Septicolysin is a protein from Psychrobacter, and the sequence used here may be a single domain of it. The site is a largely helical surface where aliphatic side chains lie among charged and polar ones, and the binder is a nanobody (VHH). Every structure and binding outcome below comes from computation, not experiment.

Target sequence: MKLAEALLIRSDLQKKLFQLKARIANNVKVQDGDTPNEDPNALIIEANQVITELALLIEKIHRTNALSQTSEGESLLSLLNKRDELEMRHKLLIDAIDMASNEAARYSPREIKWKVMVSVSALQKQADDLSMKLRKLNLVIQANNWQIDLMQ

Starting nanobody: QVQLQESGGGLVQPGGSLRLSCAASGFTFSKYAMGWVRQAPGEGREWVSAITARGIGTYYADSVKGRFTIARDNVKNTLYLLMDSLKSDDTAVYYCARFKGNDVESVDGVAYWGQGTQVTVSS

Modelled complex:
């Protein structure tokens, strides 16, 4: 199976586990004289199988991410780490811009004006450049996820 | 009622290959881990292989690792065992098994058994 397929299956299993946990919670007890809509013991067995398969799949994904290369010979781990780095840099700038532009409710009734100590326009240009780099990097990662086989 | 019906056994020469099948009915096949157990003449039952409900995980006894491949088709409700490089020591009745829960690497984890199919490896 391709790494991209495995990532989709991981998402589906996480969703399935969430749904099974809710169904268990709804069926583990009933009023005396009533019958639950589903057998909670059977649901627990099914949920444990989902947990087992999710854990195995997550390990295979981690191994694949750690050991694979792109079609250009780049380490997939290095590209994923670069994406994380760029995301952190982008979030840093967006948070700073948001605080510099924030007109939240005044804490004090005294109207001492705030002084902005950064160039919001310069930070926004840097954030836009990071967004473009992230978009290009995500396209490369996504393309390689469909070329790389999931390691067993 | 749980039903497991094995097929594909037979006589084969050493180094040969066989594919066993198990048709499953009477339960939701895709919800359960499945596997194979064998019994050689005059011996107890030996756990051979297991596969998780969606086929994400597979397990093999050391004696068959690298030679046998377990697979499942959840659309056809069928379990498979592909046996390559067969040895005389592989001669046994092979049983399709449904496991109770997460104990899939032992005979003690088996809840239901098939009727078995004979595999004989002889020159």
């Amino acid at each position: 199976m391709k790494l991209a397929e495995a990532l989709l299956i991981r998402s589906d299993l996480q969703k399935k586990l969430f749904q099974l946990k809710a169904r268990i919670a709804n069926n583990v007890k009933v009023q005396d004289g009533d019958t639950p809509n589903e057998d909670p013991n059977a649901l627990i067995i099914e949920a444990n199988q989902v947990i087992t398969e999710l854990a195995l799949l997550i390990e295979k994904i981690h191994r694949t991410n750690a050991l694979s290369q792109t079609s250009e010979g780049e380490s997939l781990l290095s590209l994923l780490n670069k994406r994380d780095e760029l995301e952190m840099r982008h979030k840093l700038l967006i948070d700073a811009i948001d605080m510099a532009s924030n007109e939240a409710a005044r804490y004090s009734p005294r109207e001492i004006k705030w002084k902005v100590m950064v160039s919001v326009s310069a930070l926004q240009k840097q954030a836009d450049d990071l967004s473009m780099k992230l978009r290009k990097l995500n396209l490369v990662i996504q393309a390689n996820n469909w070329q790389i086989d999931l390691m067993q | 009622q749980v039903q497991l019906q094995e097929s594909g056994g037979g006589l084969v020469q050493p180094g040969g290959s066989l594919r066993l099948s198990c048709a499953a009915s009477g339960f939701t096949f895709s919800k359960y881990a499945m596997g194979w157990v064998r019994q050689a003449p005059g011996e107890g039952r030996e756990w051979v292989s297991a596969i998780t409900a969606r086929g994400i995980g597979t397990y093999y006894a050391d004696s068959v690792k690298g030679r046998f491949t377990i697979a499942r088709d959840n659309v056809k409700n069928t379990l498979y065992l592909l046996m390559d490089s067969l040895k005389s020591d592989d001669t046994a009745v092979y049983y399709c098994a449904r496991f109770k829960g997460n104990d899939v690497e032992s005979v003690d984890g088996v809840a239901y058994w098939g009727q078995g199919t004979q595999v004989t490896v002889s020159s």

Numbering is sequential along each chain, with no antibody scheme. At the start, the binder's CDR2 loop gathers around target E53, CDR1 reaches target E46, and CDR3 meets target Q49 and T52. Each variant edits the working design, the best nanobody so far, and is compared with it.

## Variant 1: K31→H, T52→K, N102→H

Binder K31 in CDR1 forms a salt bridge with target E46. Binder T52 in CDR2 hydrogen-bonds to target E53, and N102 in CDR3 to target Q49 and T52. The variant ranks far lower and is dropped. It cannot be placed reliably on the target. Disturbing polar contacts in all three loops may be too much, but no single edit can be blamed.

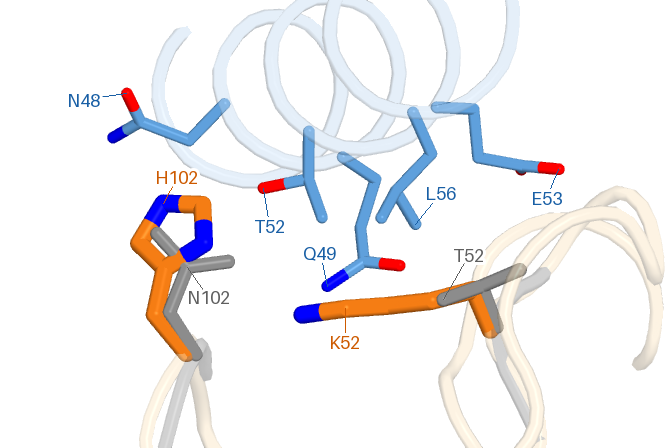
N102→H and T52→K laid onto the earlier pose near target N48, Q49, T52 and E53, with old side chains gray, new ones orange and target residues blue. Each close-up shows one of several predicted models, with close polar atoms joined by dashes; a bond that most other predictions lack is treated as absent in the text.

## Variant 2: A53→L, R54→Y, K100→R

In CDR2, A53 and R54 make backbone hydrogen bonds with target E53. R54 also forms a salt bridge with it and rests against target L13, while K100 in CDR3 grazes target I45. Predicted binding is stronger, and this becomes the working design.

Both backbone bonds survive, and Y54 lies against target I9, L13 and E53, while R100 stays peripheral. Binder I56 gains contact with target M1 and K60, and N102 trades its bond to target Q49 for one to the target N48 backbone. An aromatic ring on the aliphatic patch plausibly outweighs the lost salt bridge, though that edit is not isolated.

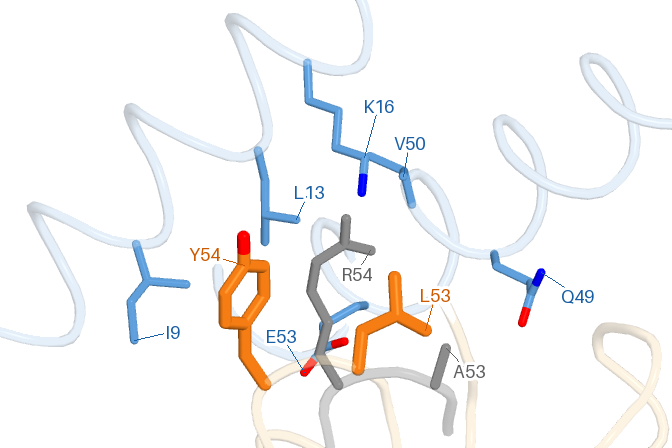
R54→Y and A53→L beside target I9, L13, V50 and E53.

## Variant 3: I56→K

I56 in CDR2 nestles among target M1, E53, L56, L57 and K60, with backbone hydrogen bonds to that glutamate and lysine. The edit is predicted to be severely damaging, so I56 stays. No dependable binding geometry emerges. A long, charged side chain probably suits neither the greasy surroundings nor the like charge of target K60.

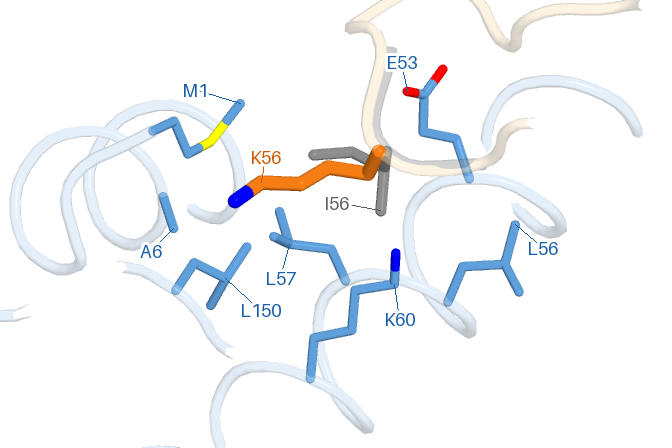
I56→K laid onto the earlier pose among target M1, E53, L56, L57 and K60.

## Variant 4: L53→K, I56→W, G101→V

Binder L53 has a backbone bond to target E53, I56 sits by target M1, L56 and L57, and G101 in CDR3 skims target I45 and Q49. Together the edits are predicted to impair binding greatly, and none is kept. The new contacts are uncertain. Tryptophan may be too bulky, or valine may restrict a loop that needs glycine's flexibility.

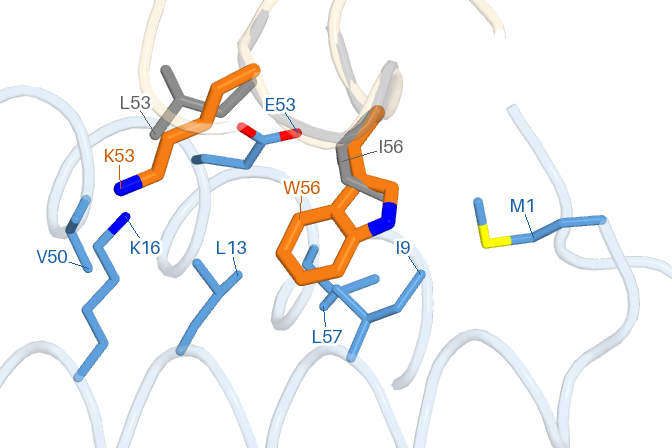
I56→W and L53→K laid onto the earlier pose near target M1, I9, K16, E53 and L57.

## Variant 5: S30→Q, Y59→V

S30 in CDR1 only brushes target K16, as Y59 in CDR2 does target L56. This variant ranks much lower and is set aside. It has no trustworthy placement, and such faint original contacts do not explain the drop.

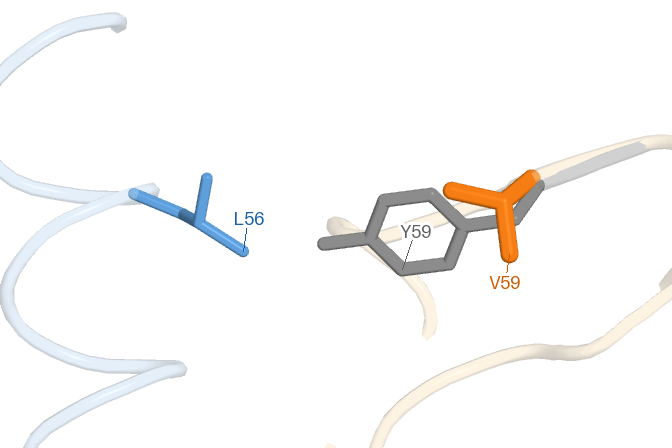
Y59→V laid onto the earlier pose beside target L56.

## Variant 6: I56→L, R100→K, V110→I

Binder I56 contacts the patch around target L56 and L57. In CDR3, R100 lightly meets target I45 and Q49, and V110 has no consistent partner. Predicted binding is far weaker, so the working design stands. The variant's position on the target is unresolved. Leucine branches differently from isoleucine, which could matter, but either CDR3 edit could also be responsible.

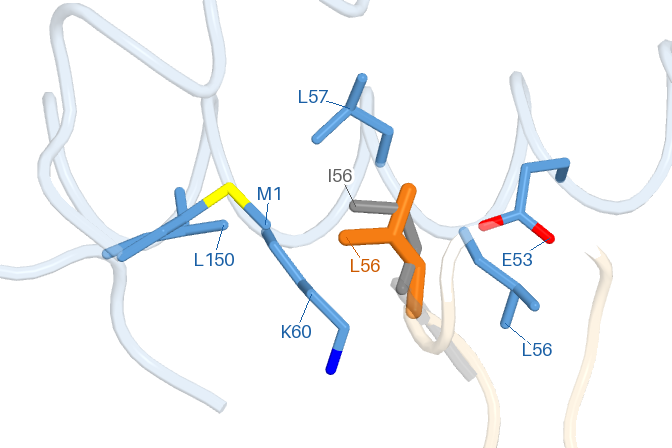
I56→L with target M1, E53, L56, L57 and K60.

## Variant 7: I56→T

Threonine replaces the binder isoleucine lying against target M1, E53, L56, L57 and K60. The result ranks far lower and is not carried forward. No reliable complex is modelled. Threonine keeps the beta branch but is smaller and more polar, which suggests that this working design depends on isoleucine's nonpolar contact.

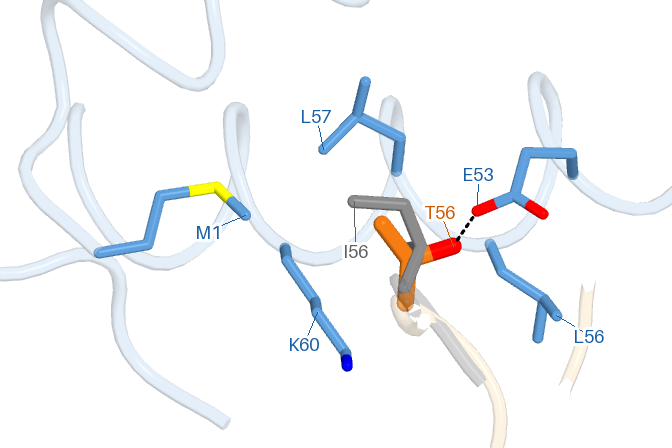
I56→T among target M1, E53, L56, L57 and K60.

## Variant 8: L53→Y, Y54→V, R100→Q

Binder L53 and Y54 make backbone bonds to target E53, Y54 covers target I9 and L13, and R100 lies just within reach of target I45 and Q49. The combination is predicted to be highly damaging and is discarded. Its contacts cannot be read with confidence. Valine may be too short to cover the ring's patch, although the other edits cloud that inference.

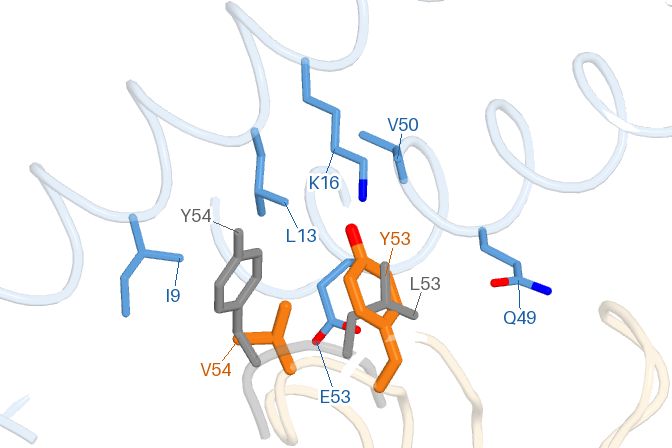
L53→Y and Y54→V near target I9, L13, V50 and E53.

## Variant 9: L53→P, I56→A, N102→Y

Binder L53 bonds to target E53, I56 leans on target M1, L56 and L57, and N102 hydrogen-bonds to target T52 and the target N48 backbone. Predicted binding is much weaker, leaving the working design unchanged. No convincing arrangement appears. Proline lacks a backbone NH, alanine gives up nonpolar surface, and tyrosine needs more room than asparagine, so any of them could contribute.

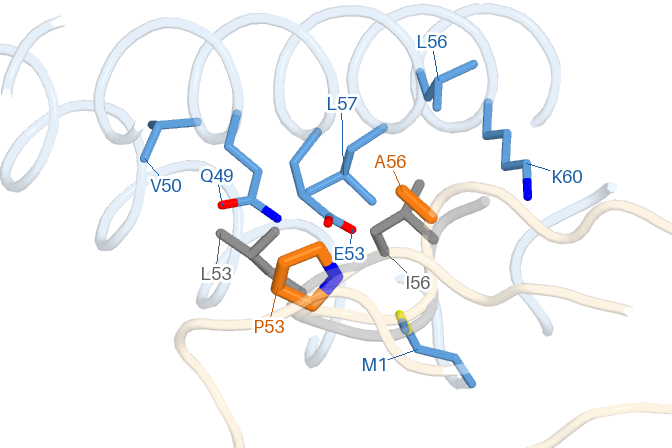
I56→A and L53→P with target M1, V50, E53, L56 and L57.

## Variant 10: K31→H, A33→I

In CDR1, K31 now rests against target E46 without its initial salt bridge, and A33 scarcely reaches target Q49. The pair is predicted to be advantageous and enters the working design.

H31 hydrogen-bonds to target E46, while I33 makes a backbone bond to target Q49 and presses against target T52. Binder Y32, T52 and L53 gain contact with target Q49, E53 and V50, respectively, although binder N102 loses its hydrogen bonds. CDR1 and CDR2 seem to sit more snugly along the helix, with each edit's share unknown.

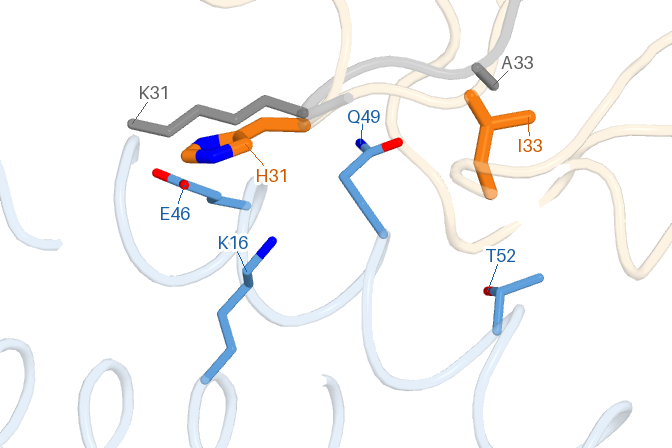
K31→H and A33→I beside target K16, E46, Q49 and T52.

## Variant 11: I56→T

The edit from variant 7 returns, with binder I56 still touching target M1, E53, L56, L57 and K60. This time it ranks higher, and T56 joins the working design.

Threonine preserves the backbone bonds to target E53 and K60, adds a side-chain hydrogen bond to that glutamate, and contacts target M1, I9 and L57. Only the CDR1 edits separate this variant from variant 7. Perhaps their extra support lets CDR2 afford to exchange nonpolar bulk for a hydrogen bond.

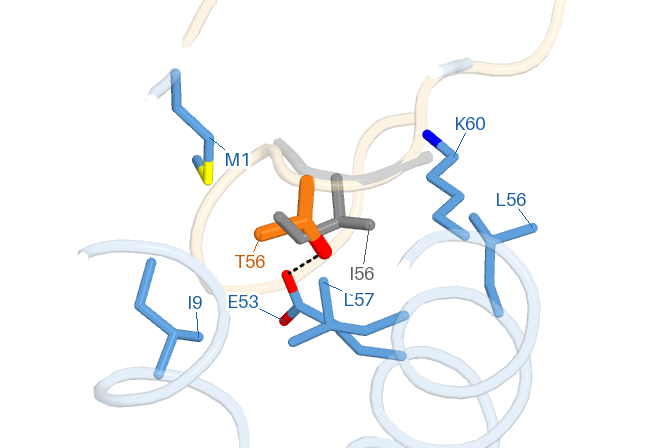
I56→T with target M1, I9, E53, L57 and K60.

## Variant 12: I33→L, T52→Y

Binder I33 fits against target Q49 and T52, while the binder's own T52 hydrogen-bonds to target E53. These edits are predicted to impair binding sharply, and both are dropped. The docking is too uncertain to interpret. Tyrosine may crowd the glutamate, or leucine may fit the helix less well.

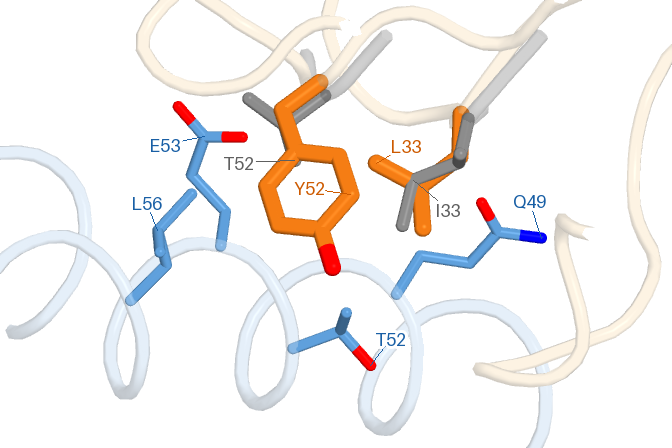
I33→L and T52→Y near target Q49, T52, E53 and L56.

## Variant 13: Y59→F, N102→L

Binder Y59 has only glancing contact with target T52 and L56, as does N102 with target N48 and T52. The edits are predicted to be tolerated, with no clear gain, and are not adopted. F59 settles against target L56 and L102 against target N48, suggesting that the hydroxyl and amide they remove matter little at this stage.

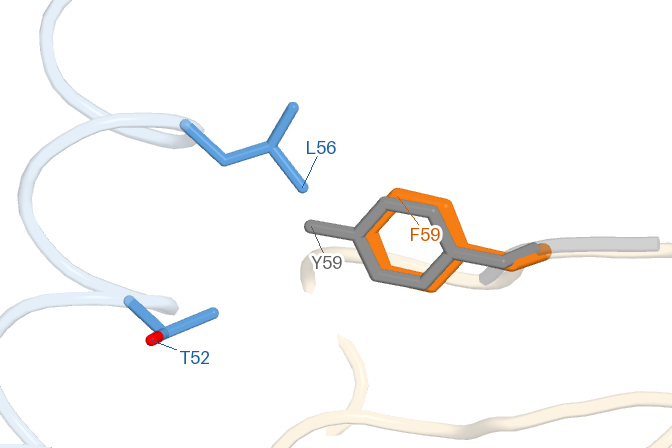
Y59→F beside target T52 and L56.

## Variant 14: R100→Y

R100 in CDR3 now makes a backbone hydrogen bond with target Q49. The variant ranks about the same, so arginine stays. Y100 makes the same bond, probably because a main-chain contact asks little of the side chain.

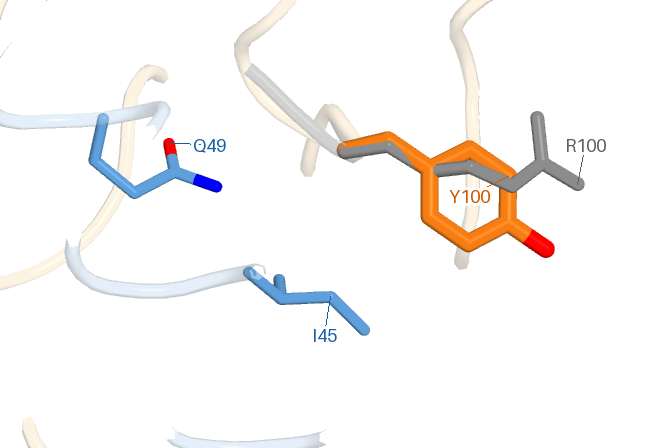
R100→Y beside target I45 and Q49.

## Variant 15: H31→L

H31 in CDR1 hydrogen-bonds to target E46. With leucine, predicted binding is far weaker, and histidine is retained. L31 only skirts target K16, E46 and Q49. Its side chain cannot hydrogen-bond to a carboxylate, which is the likely reason for the loss.

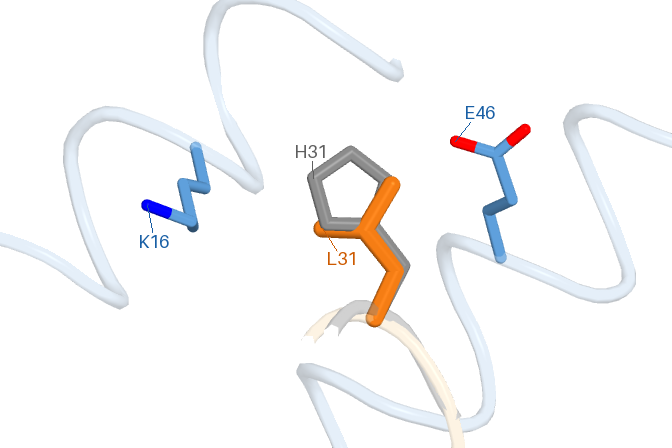
H31→L with target K16 and E46.

## The resulting design and what the predictions favor

The best design overall is variant 11, carrying K31→H, A33→I, A53→L, R54→Y, I56→T and K100→R. It ranks far higher than the start, and its predicted interface is moderately confident.

Final nanobody: QVQLQESGGGLVQPGGSLRLSCAASGFTFSHYIMGWVRQAPGEGREWVSAITLYGTGTYYADSVKGRFTIARDNVKNTLYLLMDSLKSDDTAVYYCARFRGNDVESVDGVAYWGQGTQVTVSS

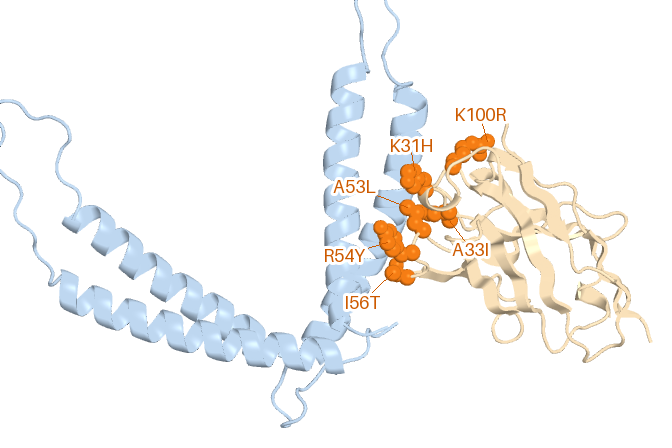
The whole final complex, with the target pale blue, the binder pale orange and side chains that differ from the start as orange spheres.

The predictions favor a CDR2 that surrounds target E53 with hydrogen bonds, from small hydroxyl side chains at binder 52 and 56 and backbone contacts at 53, 54 and 56. Around these, binder L53 meets target Q49 and V50, and Y54 covers target I9 and L13 while hydrogen-bonding to target D12 and K16. In CDR1, they favor a hydrogen-bonding partner for target E46 at position 31, with binder Y32 and I33 seated against target Q49.

CDR3 contributes mainly backbone bonds, from binder 99 to 101 to target Q49 and T52, and the final design has some latitude at 59, 100 and 102. The clearest things to avoid are leucine at binder 31 and lysine at 56. Large residues at binder 52 are also suspect, though tried only alongside other edits. Position 56 depends on context: isoleucine is favored with the original CDR1, and threonine only once H31 and I33 are in place.